# Changing a minibinder against N-(5'-phosphoribosyl)anthranilate isomerase

The target is a bacterial N-(5'-phosphoribosyl)anthranilate isomerase.

Target sequence: MRTRIKICGLTREADVDAAVEAGVDAVGFVFYAKSPRAVSVAHAAALARRLPPFVTPVGLFVNAAPHELAAACAAIPTLMLQFHGDETPAQCDAVGRPYLRAARMTPGFDLLNFAQQFSSAQALLLDAYVEGYGGGGKVFDWSLVPSGVTPPLVLSGGLSAANVTDGVLKVRPWAVDVSSGVESAKGIKDADAVRRFCEAVREADARVAASEI

Starting binder: GFKNFKEVFKFLIKKNPEFREALKKGDFRKSLEKLEEYAKKSDDEILKWFYEFYRSFVEEVEKVEDPEEALKFVRELMRIYFGEEGLKLFEELR

Folding the sequences together gives this model.
Amino acid sequence: MRTRIKICGLTREADVDAAVEAGVDAVGFVFYAKSPRAVSVAHAAALARRLPPFVTPVGLFVNAAPHELAAACAAIPTLMLQFHGDETPAQCDAVGRPYLRAARMTPGFDLLNFAQQFSSAQALLLDAYVEGYGGGGKVFDWSLVPSGVTPPLVLSGGLSAANVTDGVLKVRPWAVDVSSGVESAKGIKDADAVRRFCEAVREADARVAASEI
Amino acid sequence: GFKNFKEVFKFLIKKNPEFREALKKGDFRKSLEKLEEYAKKSDDEILKWFYEFYRSFVEEVEKVEDPEEALKFVRELMRIYFGEEGLKLFEELR
Repeated sequence: MRTRIKICGLTREADVDAAVEAGVDAVGFVFYAKSPRAVSVAHAAALARRLPPFVTPVGLFVNAAPHELAAACAAIPTLMLQFHGDETPAQCDAVGRPYLRAARMTPGFDLLNFAQQFSSAQALLLDAYVEGYGGGGKVFDWSLVPSGVTPPLVLSGGLSAANVTDGVLKVRPWAVDVSSGVESAKGIKDADAVRRFCEAVREADARVAASEI
Repeated sequence: GFKNFKEVFKFLIKKNPEFREALKKGDFRKSLEKLEEYAKKSDDEILKWFYEFYRSFVEEVEKVEDPEEALKFVRELMRIYFGEEGLKLFEELR
């Protein structure tokens, strides 16, 4: 199985182009104004127009008002939603769009029950707990991920080229998500770091394939 | 309970004559008032969130001075939240 790659928090044309050249499957735009990676809907739409076919734009929201969701969806018709705040299942379902649901992983967090509550999500995005809403740069204890979670999983939170191979081998996620771990400054991606991150993911896939023979 | 905004909108048009008549006249403020009265009596989470959506929607529509631009805005939101079926319901009222 090929592990998909999402680069989140894109703010610049050159960084979108670098992610696309590295062969990522998805790019993320942050619509939470308090984030150092926040972009306007208009700017995200311009960046999304640079994407080739089969690269998915994903909009990250934290407790957004319904009209904010609508504006983003109108400007970027192919946008997949990512709910990263305290949104209830009803709030996530109300828009009627495909979405990722973020789970903040702590000891004692009941991921199986969470998956049941958000059964309509396309995937669960597993993130480290930090004060606020993500982006803290540390990994969570990957042994917290139970077996038998049926929705596809996106491994996130503090990933970098230095740790993602191990994360893929331990968790066997459908995808990985990275933001700060490939940056030279907040909201500014480092093209070499993006490339090395993607290579580390592909190294993990190669190891999995070799062990299955 | 309601599963999404489309179900709420269809229900209001079909079962709340005061909301329907206000919307038909383009009196979005009055339609909001009727929705508020109904939402206050309910524990349904999607209905309550639909009210918050609709209040914000009405506030934004009221800022648009050009009637044609306001109508374009209304139609786009109807399509996004209620689909082509919901947009047709709105157009048929008019």

All structures and changes in binding described here are computed predictions, not measurements.

## Round 1: K to R at position 6, S to V at 56, F to K at 73

Q: The starting binder has no reliable docking position, so K6 (helix 1), S56 (helix 4) and F73 (helix 5) have no assignable contacts. What do these changes do?

A: Predicted binding is greatly improved, making this the baseline. V56 rests against target H67 and A70, R6 grazes target V95 and G96, and K73 makes no lasting contact. Valine's nonpolar packing is a plausible contributor.

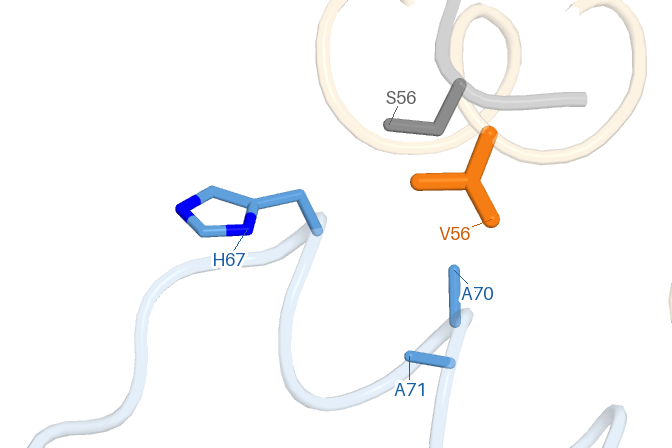
S to V at position 56 near target H67, A70 and A71, old binder overlaid on the new pose, with old side chain gray, new orange and target residues blue. The close-ups each come from a single predicted structure, whose polar contacts are dashed; the text goes by what most predictions agree on, which may be fewer bonds.

## Round 2: K to R at position 3, D to E at 27, E to K at 65, Y to L at 81

Q: In the binder's loops, K3 grazes target D93, while D27 and E65 lack steady contacts. Y81 (helix 5) lies against target A70 and A74, hydrogen-bonding to the A70 backbone. How does the variant fare?

A: The predicted effect is positive, and all four changes carry forward. L81 keeps only the packing on A70, and R3 brushes target A94. Binder E45 gains a hydrogen bond to target Q91 and binder I46 meets A94, though binder F5 loses its backbone bond to A94. This resettling may explain the gain.

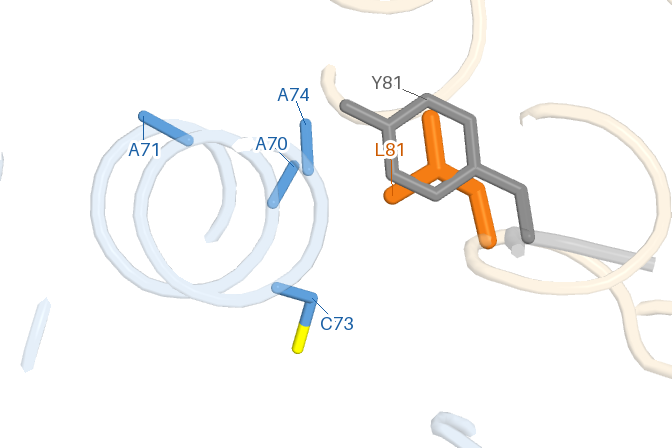
Y to L at position 81, with target A70, A71, C73 and A74.

## Round 3: R to K at position 3, V to S at 56, L to Y at 81

Q: Binder R3 brushes target A94, V56 covers target H67 and A70, and L81 also meets A70. What follows from restoring the original residues?

A: This is predicted to be very harmful, so the baseline stays. Y81 recovers its hydrogen bond, but S56 reaches only H67, and binder W49 leaves target L69 and V95. Small, polar serine probably covers A70 poorly.

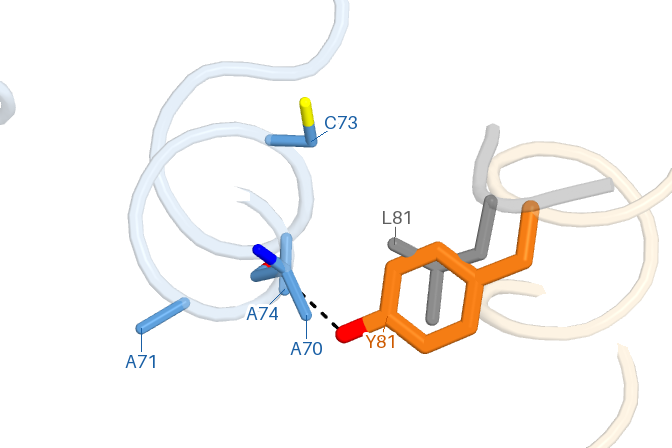
L to Y at position 81, with target A70, A71, C73 and A74.

## Round 4: W to Y at position 49, Y to L at 51, F to H at 53, K to E at 65

Q: On binder helix 4, W49 contacts target P66, L69, Q91 and V95, and F53 contacts target P66, L69, A70 and V95. Binder Y51 and K65 have no steady partners. What is the effect?

A: Predicted binding is sharply reduced, with no reliable pose, and the changes are dropped. Tyrosine and histidine are aromatic but carry polar groups, which may suit this largely hydrophobic patch badly.

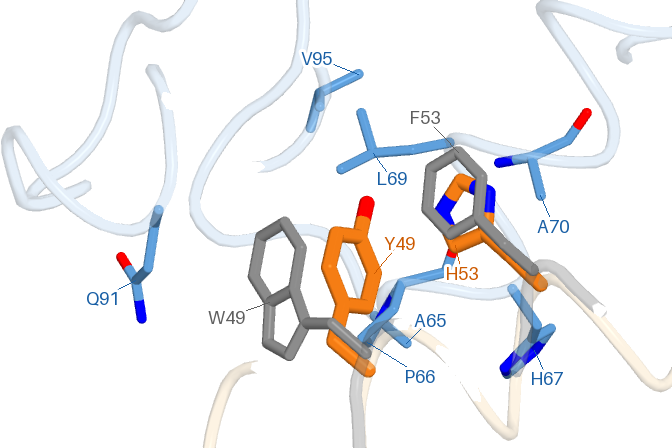
W to Y at position 49 and F to H at 53, overlaid on the baseline pose, near target P66, L69, A70 and V95.

## Round 5: W to Y at position 49, F to Q at 53, V to S at 56

Q: Binder W49 and F53 share target P66, L69 and V95, while V56 sits on target H67 and A70. What happens?

A: The combination is predicted to be strongly deleterious and is discarded. No dependable pose emerges, perhaps because all three changes put polar groups on the binder's nonpolar face.

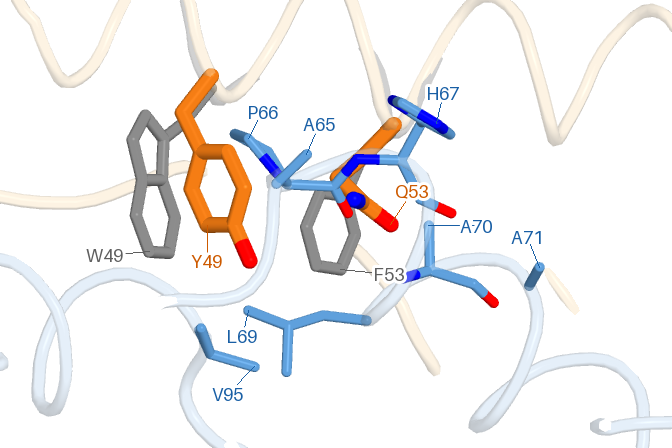
W to Y at position 49 and F to Q at 53, overlaid on the baseline pose, near target P66, L69, A70 and V95.

## Round 6: E to D at position 27, V to S at 56, L to Y at 81

Q: Binder E27 has no steady contact, whereas V56 and L81 both touch target A70. Where do these changes lead?

A: The predicted effect is strongly negative, and the baseline stands. As in round 3, S56 misses A70 and binder E45 no longer packs against target Q91. Since Y81 was present in round 1's improved design, serine is the likelier cause.

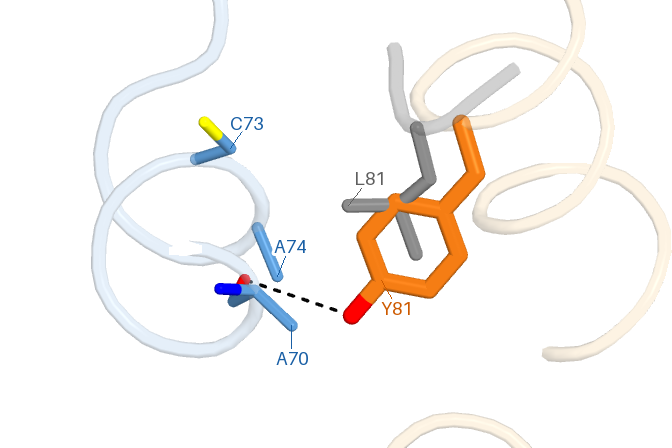
L to Y at position 81, with target A70, C73 and A74.

## Round 7: R to I at position 55, V to I at 56, L to D at 81

Q: Binder R55 (helix 4) skims target H67, V56 contacts H67 and target A70, and L81 contacts A70. How does predicted binding respond?

A: It is greatly reduced, with no credible pose, so nothing is kept. Aspartate's charge may be costly beside an alanine, although either isoleucine could contribute.

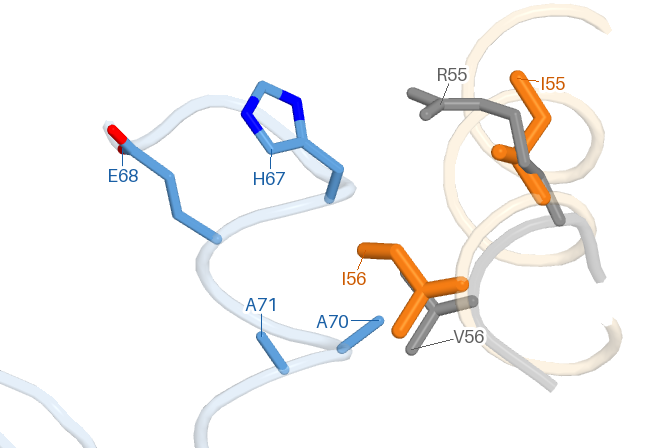
R to I at position 55 and V to I at 56, overlaid on the baseline pose, with target H67, E68, A70 and A71.

## Round 8: F to M at position 53, E to T at 60, E to Q at 76

Q: Binder F53 fills the patch around target L69. E60 (helix 4) and E76 (helix 5) only brush target A74 and P77, respectively. What results?

A: The set is predicted to be very harmful and is rejected. The binder no longer docks reliably. With both glutamates peripheral, suspicion falls on M53: hydrophobicity may be insufficient here without a broad, rigid ring.

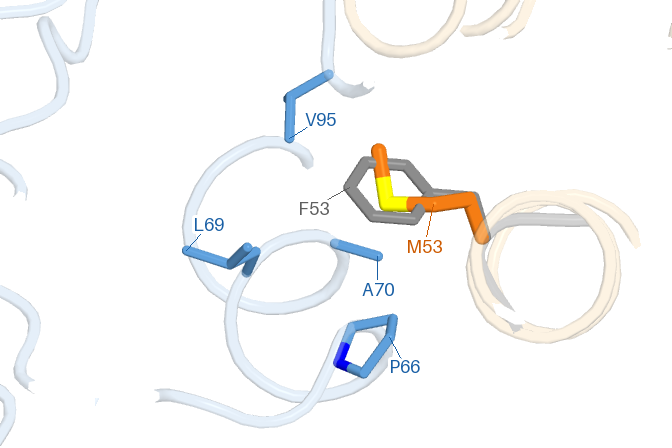
F to M at position 53, with target P66, L69, A70 and V95.

## Round 9: F to V at position 53, E to Y at 76, I to T at 80

Q: Binder F53 covers target L69 and its neighbours, and E76 grazes target P77. I80 (helix 5) lies against target C73 and P77, its backbone hydrogen-bonding to target R97. What is the outcome?

A: Predicted binding is much reduced and the pose becomes uncertain, so the baseline remains. Valine and threonine probably shrink the nonpolar contact at two separate sites.

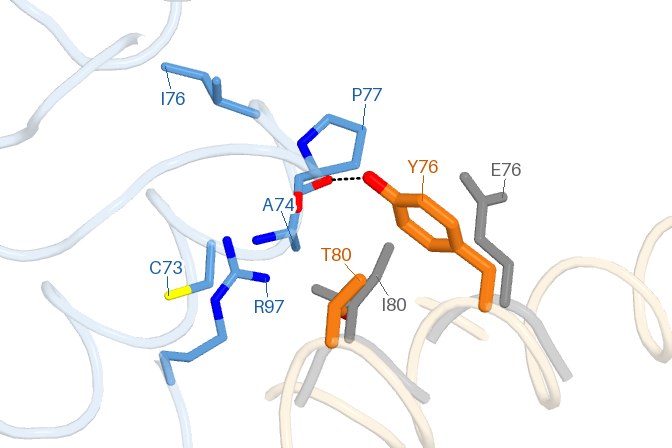
E to Y at position 76 and I to T at 80, with target C73, A74, I76, P77 and R97.

## Round 10: R to L at position 3, W to Y at 49, L to W at 81

Q: Binder R3 skims target A94, W49 spans target P66, L69, Q91 and V95, and L81 meets target A70. How do the replacements fare?

A: They are predicted to be strongly deleterious and are set aside. Every Y49 variant so far lacks a reliable pose, which casts suspicion on its hydroxyl, though bulky W81 could also interfere.

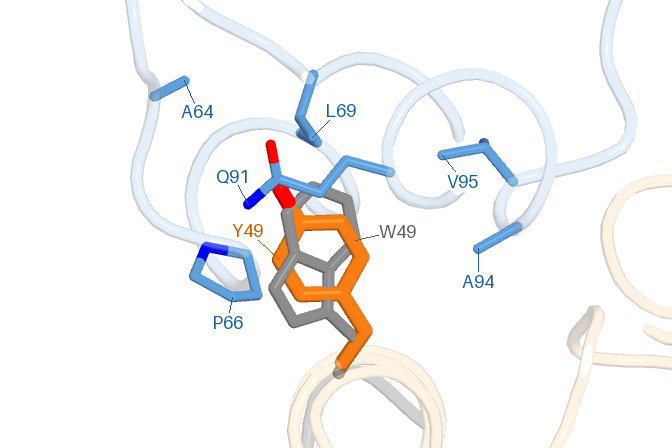
W to Y at position 49, with target A64, P66, L69, Q91, A94 and V95.

## Round 11: E to Q at position 45, F to M at 53, L to F at 81

Q: Binder E45 (helix 4) hydrogen-bonds to target Q91, while F53 and L81 share target A70. What do these changes bring?

A: The predicted effect is heavily negative, and none is retained. Docking is unreliable, as with M53 in round 8, so losing the ring at 53 may be explanation enough.

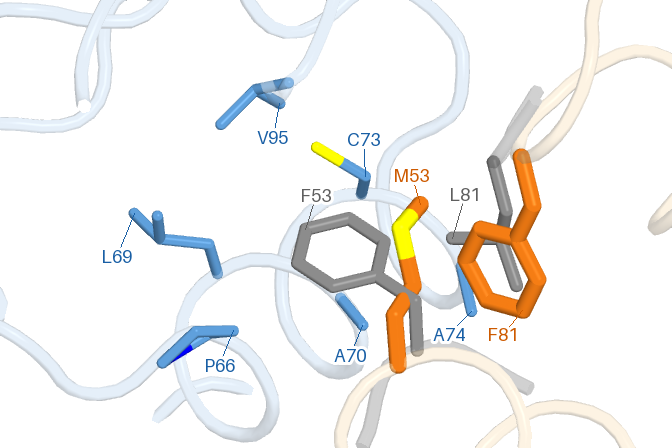
F to M at position 53 and L to F at 81, with target P66, L69, A70, C73, A74 and V95.

## Round 12: F to L at position 5, E to K at 45, L to I at 81

Q: Binder F5 (helix 1) rests on target A94 and V95, E45 bonds to target Q91, and L81 touches target A70. What happens to predicted binding?

A: It is sharply reduced, leaving the baseline in place. L5 makes a backbone-to-backbone hydrogen bond with A94, but K45 loses Q91 and I81 only grazes V95. Binder E52 loses its hydrogen bonds to target H67, and binder I80 its bond to target R97. Lysine cannot accept a hydrogen bond as glutamate does, and isoleucine branches nearer the backbone than leucine; either might unsettle the interface.

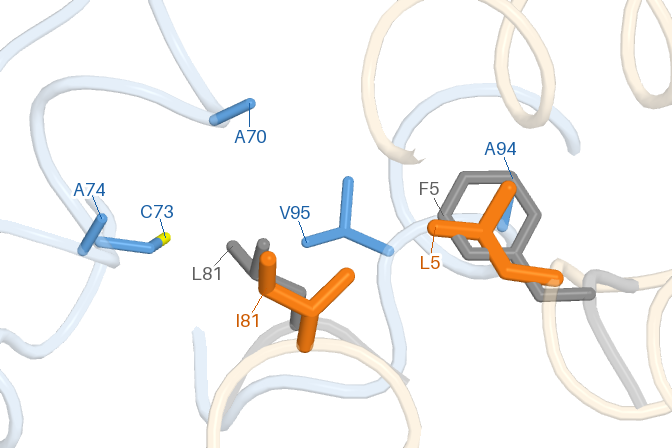
F to L at position 5 and L to I at 81, with target A70, C73, A74, A94 and V95.

## Round 13: E to D at position 52, F to A at 53, I to Y at 80

Q: Binder E52 (helix 4) lies against target P66 and H67, hydrogen-bonding to the H67 side chain and backbone. F53 covers target L69, and I80 meets target C73 and P77. What is the effect?

A: The changes are predicted to be very harmful and are abandoned. No trustworthy pose remains. Aspartate may fall short of H67, alanine may leave a gap, and tyrosine may crowd its site.

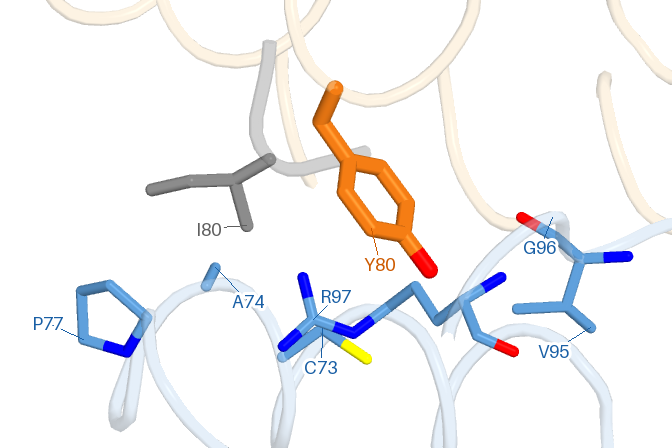
I to Y at position 80, overlaid on the baseline pose, near target C73, P77 and R97.

## Round 14: F to L at position 5, W to M at 49, A to R at 70

Q: Binder F5 touches target A94 and V95, and W49 touches target P66, L69, Q91 and V95. The binder's own A70 (helix 5) has no steady contact. How does this variant compare?

A: It is predicted to be beneficial and becomes the baseline. M49 packs against P66 and A94, L5 bonds backbone-to-backbone with A94, and binder N4 settles against A94. R70 stays unengaged. Flexible, nonpolar methionine may ease this fit, though no change is isolated. L5 now looks an unlikely sole cause of round 12's loss.

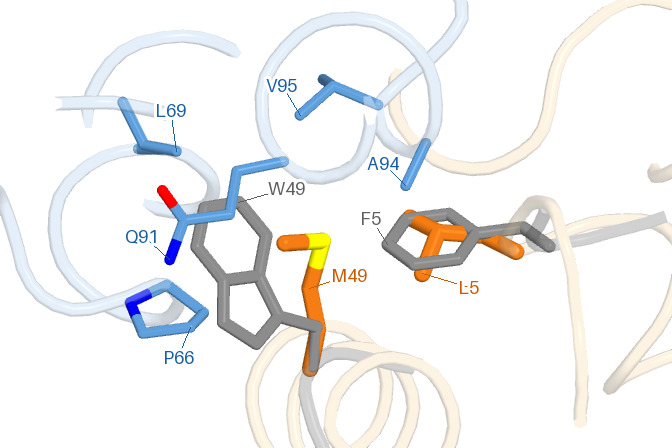
F to L at position 5 and W to M at 49, with target P66, L69, Q91, A94 and V95.

## Round 15: L to F at position 5, E to Q at 45, L to V at 81

Q: Binder L5 bonds to the backbone of target A94, E45 bonds to target Q91, and L81 rests on target A70. What follows?

A: Predicted binding is greatly reduced, so the changes are dropped. F5 keeps the backbone bond and adds packing on target P66, A94 and V95. However, Q45 and V81 make only glancing contacts, and binder E52 loses P66 and its bond to the target H67 backbone. As in round 12, changing 45 and 81 together appears to loosen the interface.

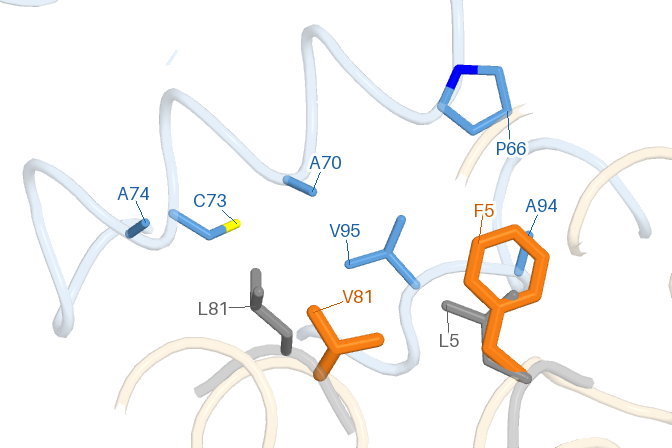
L to F at position 5 and L to V at 81, with target P66, A70, C73, A74, A94 and V95.

## The resulting design

The best design comes from round 14 and combines the changes of rounds 1, 2 and 14. Its interface is confidently modelled, and its predicted binding is greatly improved over the start.

Final binder: GFRNLREVFKFLIKKNPEFREALKKGEFRKSLEKLEEYAKKSDDEILKMFYEFYRVFVEEVEKVKDPEERLKKVRELMRILFGEEGLKLFEELR

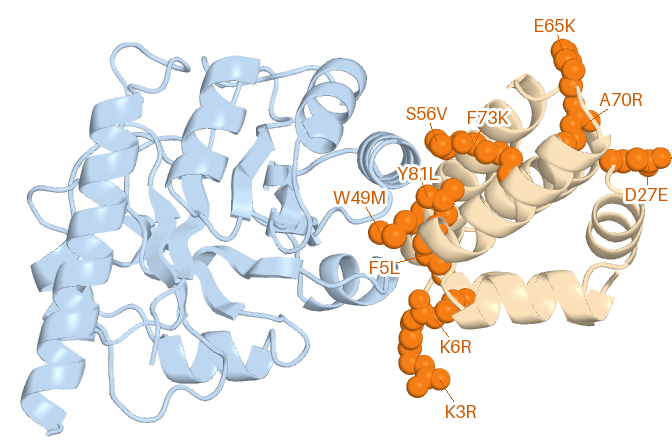
The final complex, with target pale blue, binder pale orange and side chains differing from the start as orange spheres.

## What this target wants

The predictions favor a nonpolar face on binder helix 4: F53 over target P66, L69, A70 and V95, V56 against target H67 and A70, and methionine or tryptophan at 49. Flanking glutamates supply hydrogen bonds, E45 to target Q91 and E52 to target H67.

On binder helix 5, they favor aliphatic side chains: L77 on target A74, I80 on target C73 and P77, and L81 on target A70, with tyrosine also workable at 81. Binder N4, L5 and I46 gather around target A94, with L5 bonding through its backbone.

Because changes always came in groups, individual blame is inferred. The predictions most consistently disfavor replacing F53, placing serine at 56 or tyrosine at 49, and changing E45 and L81 together.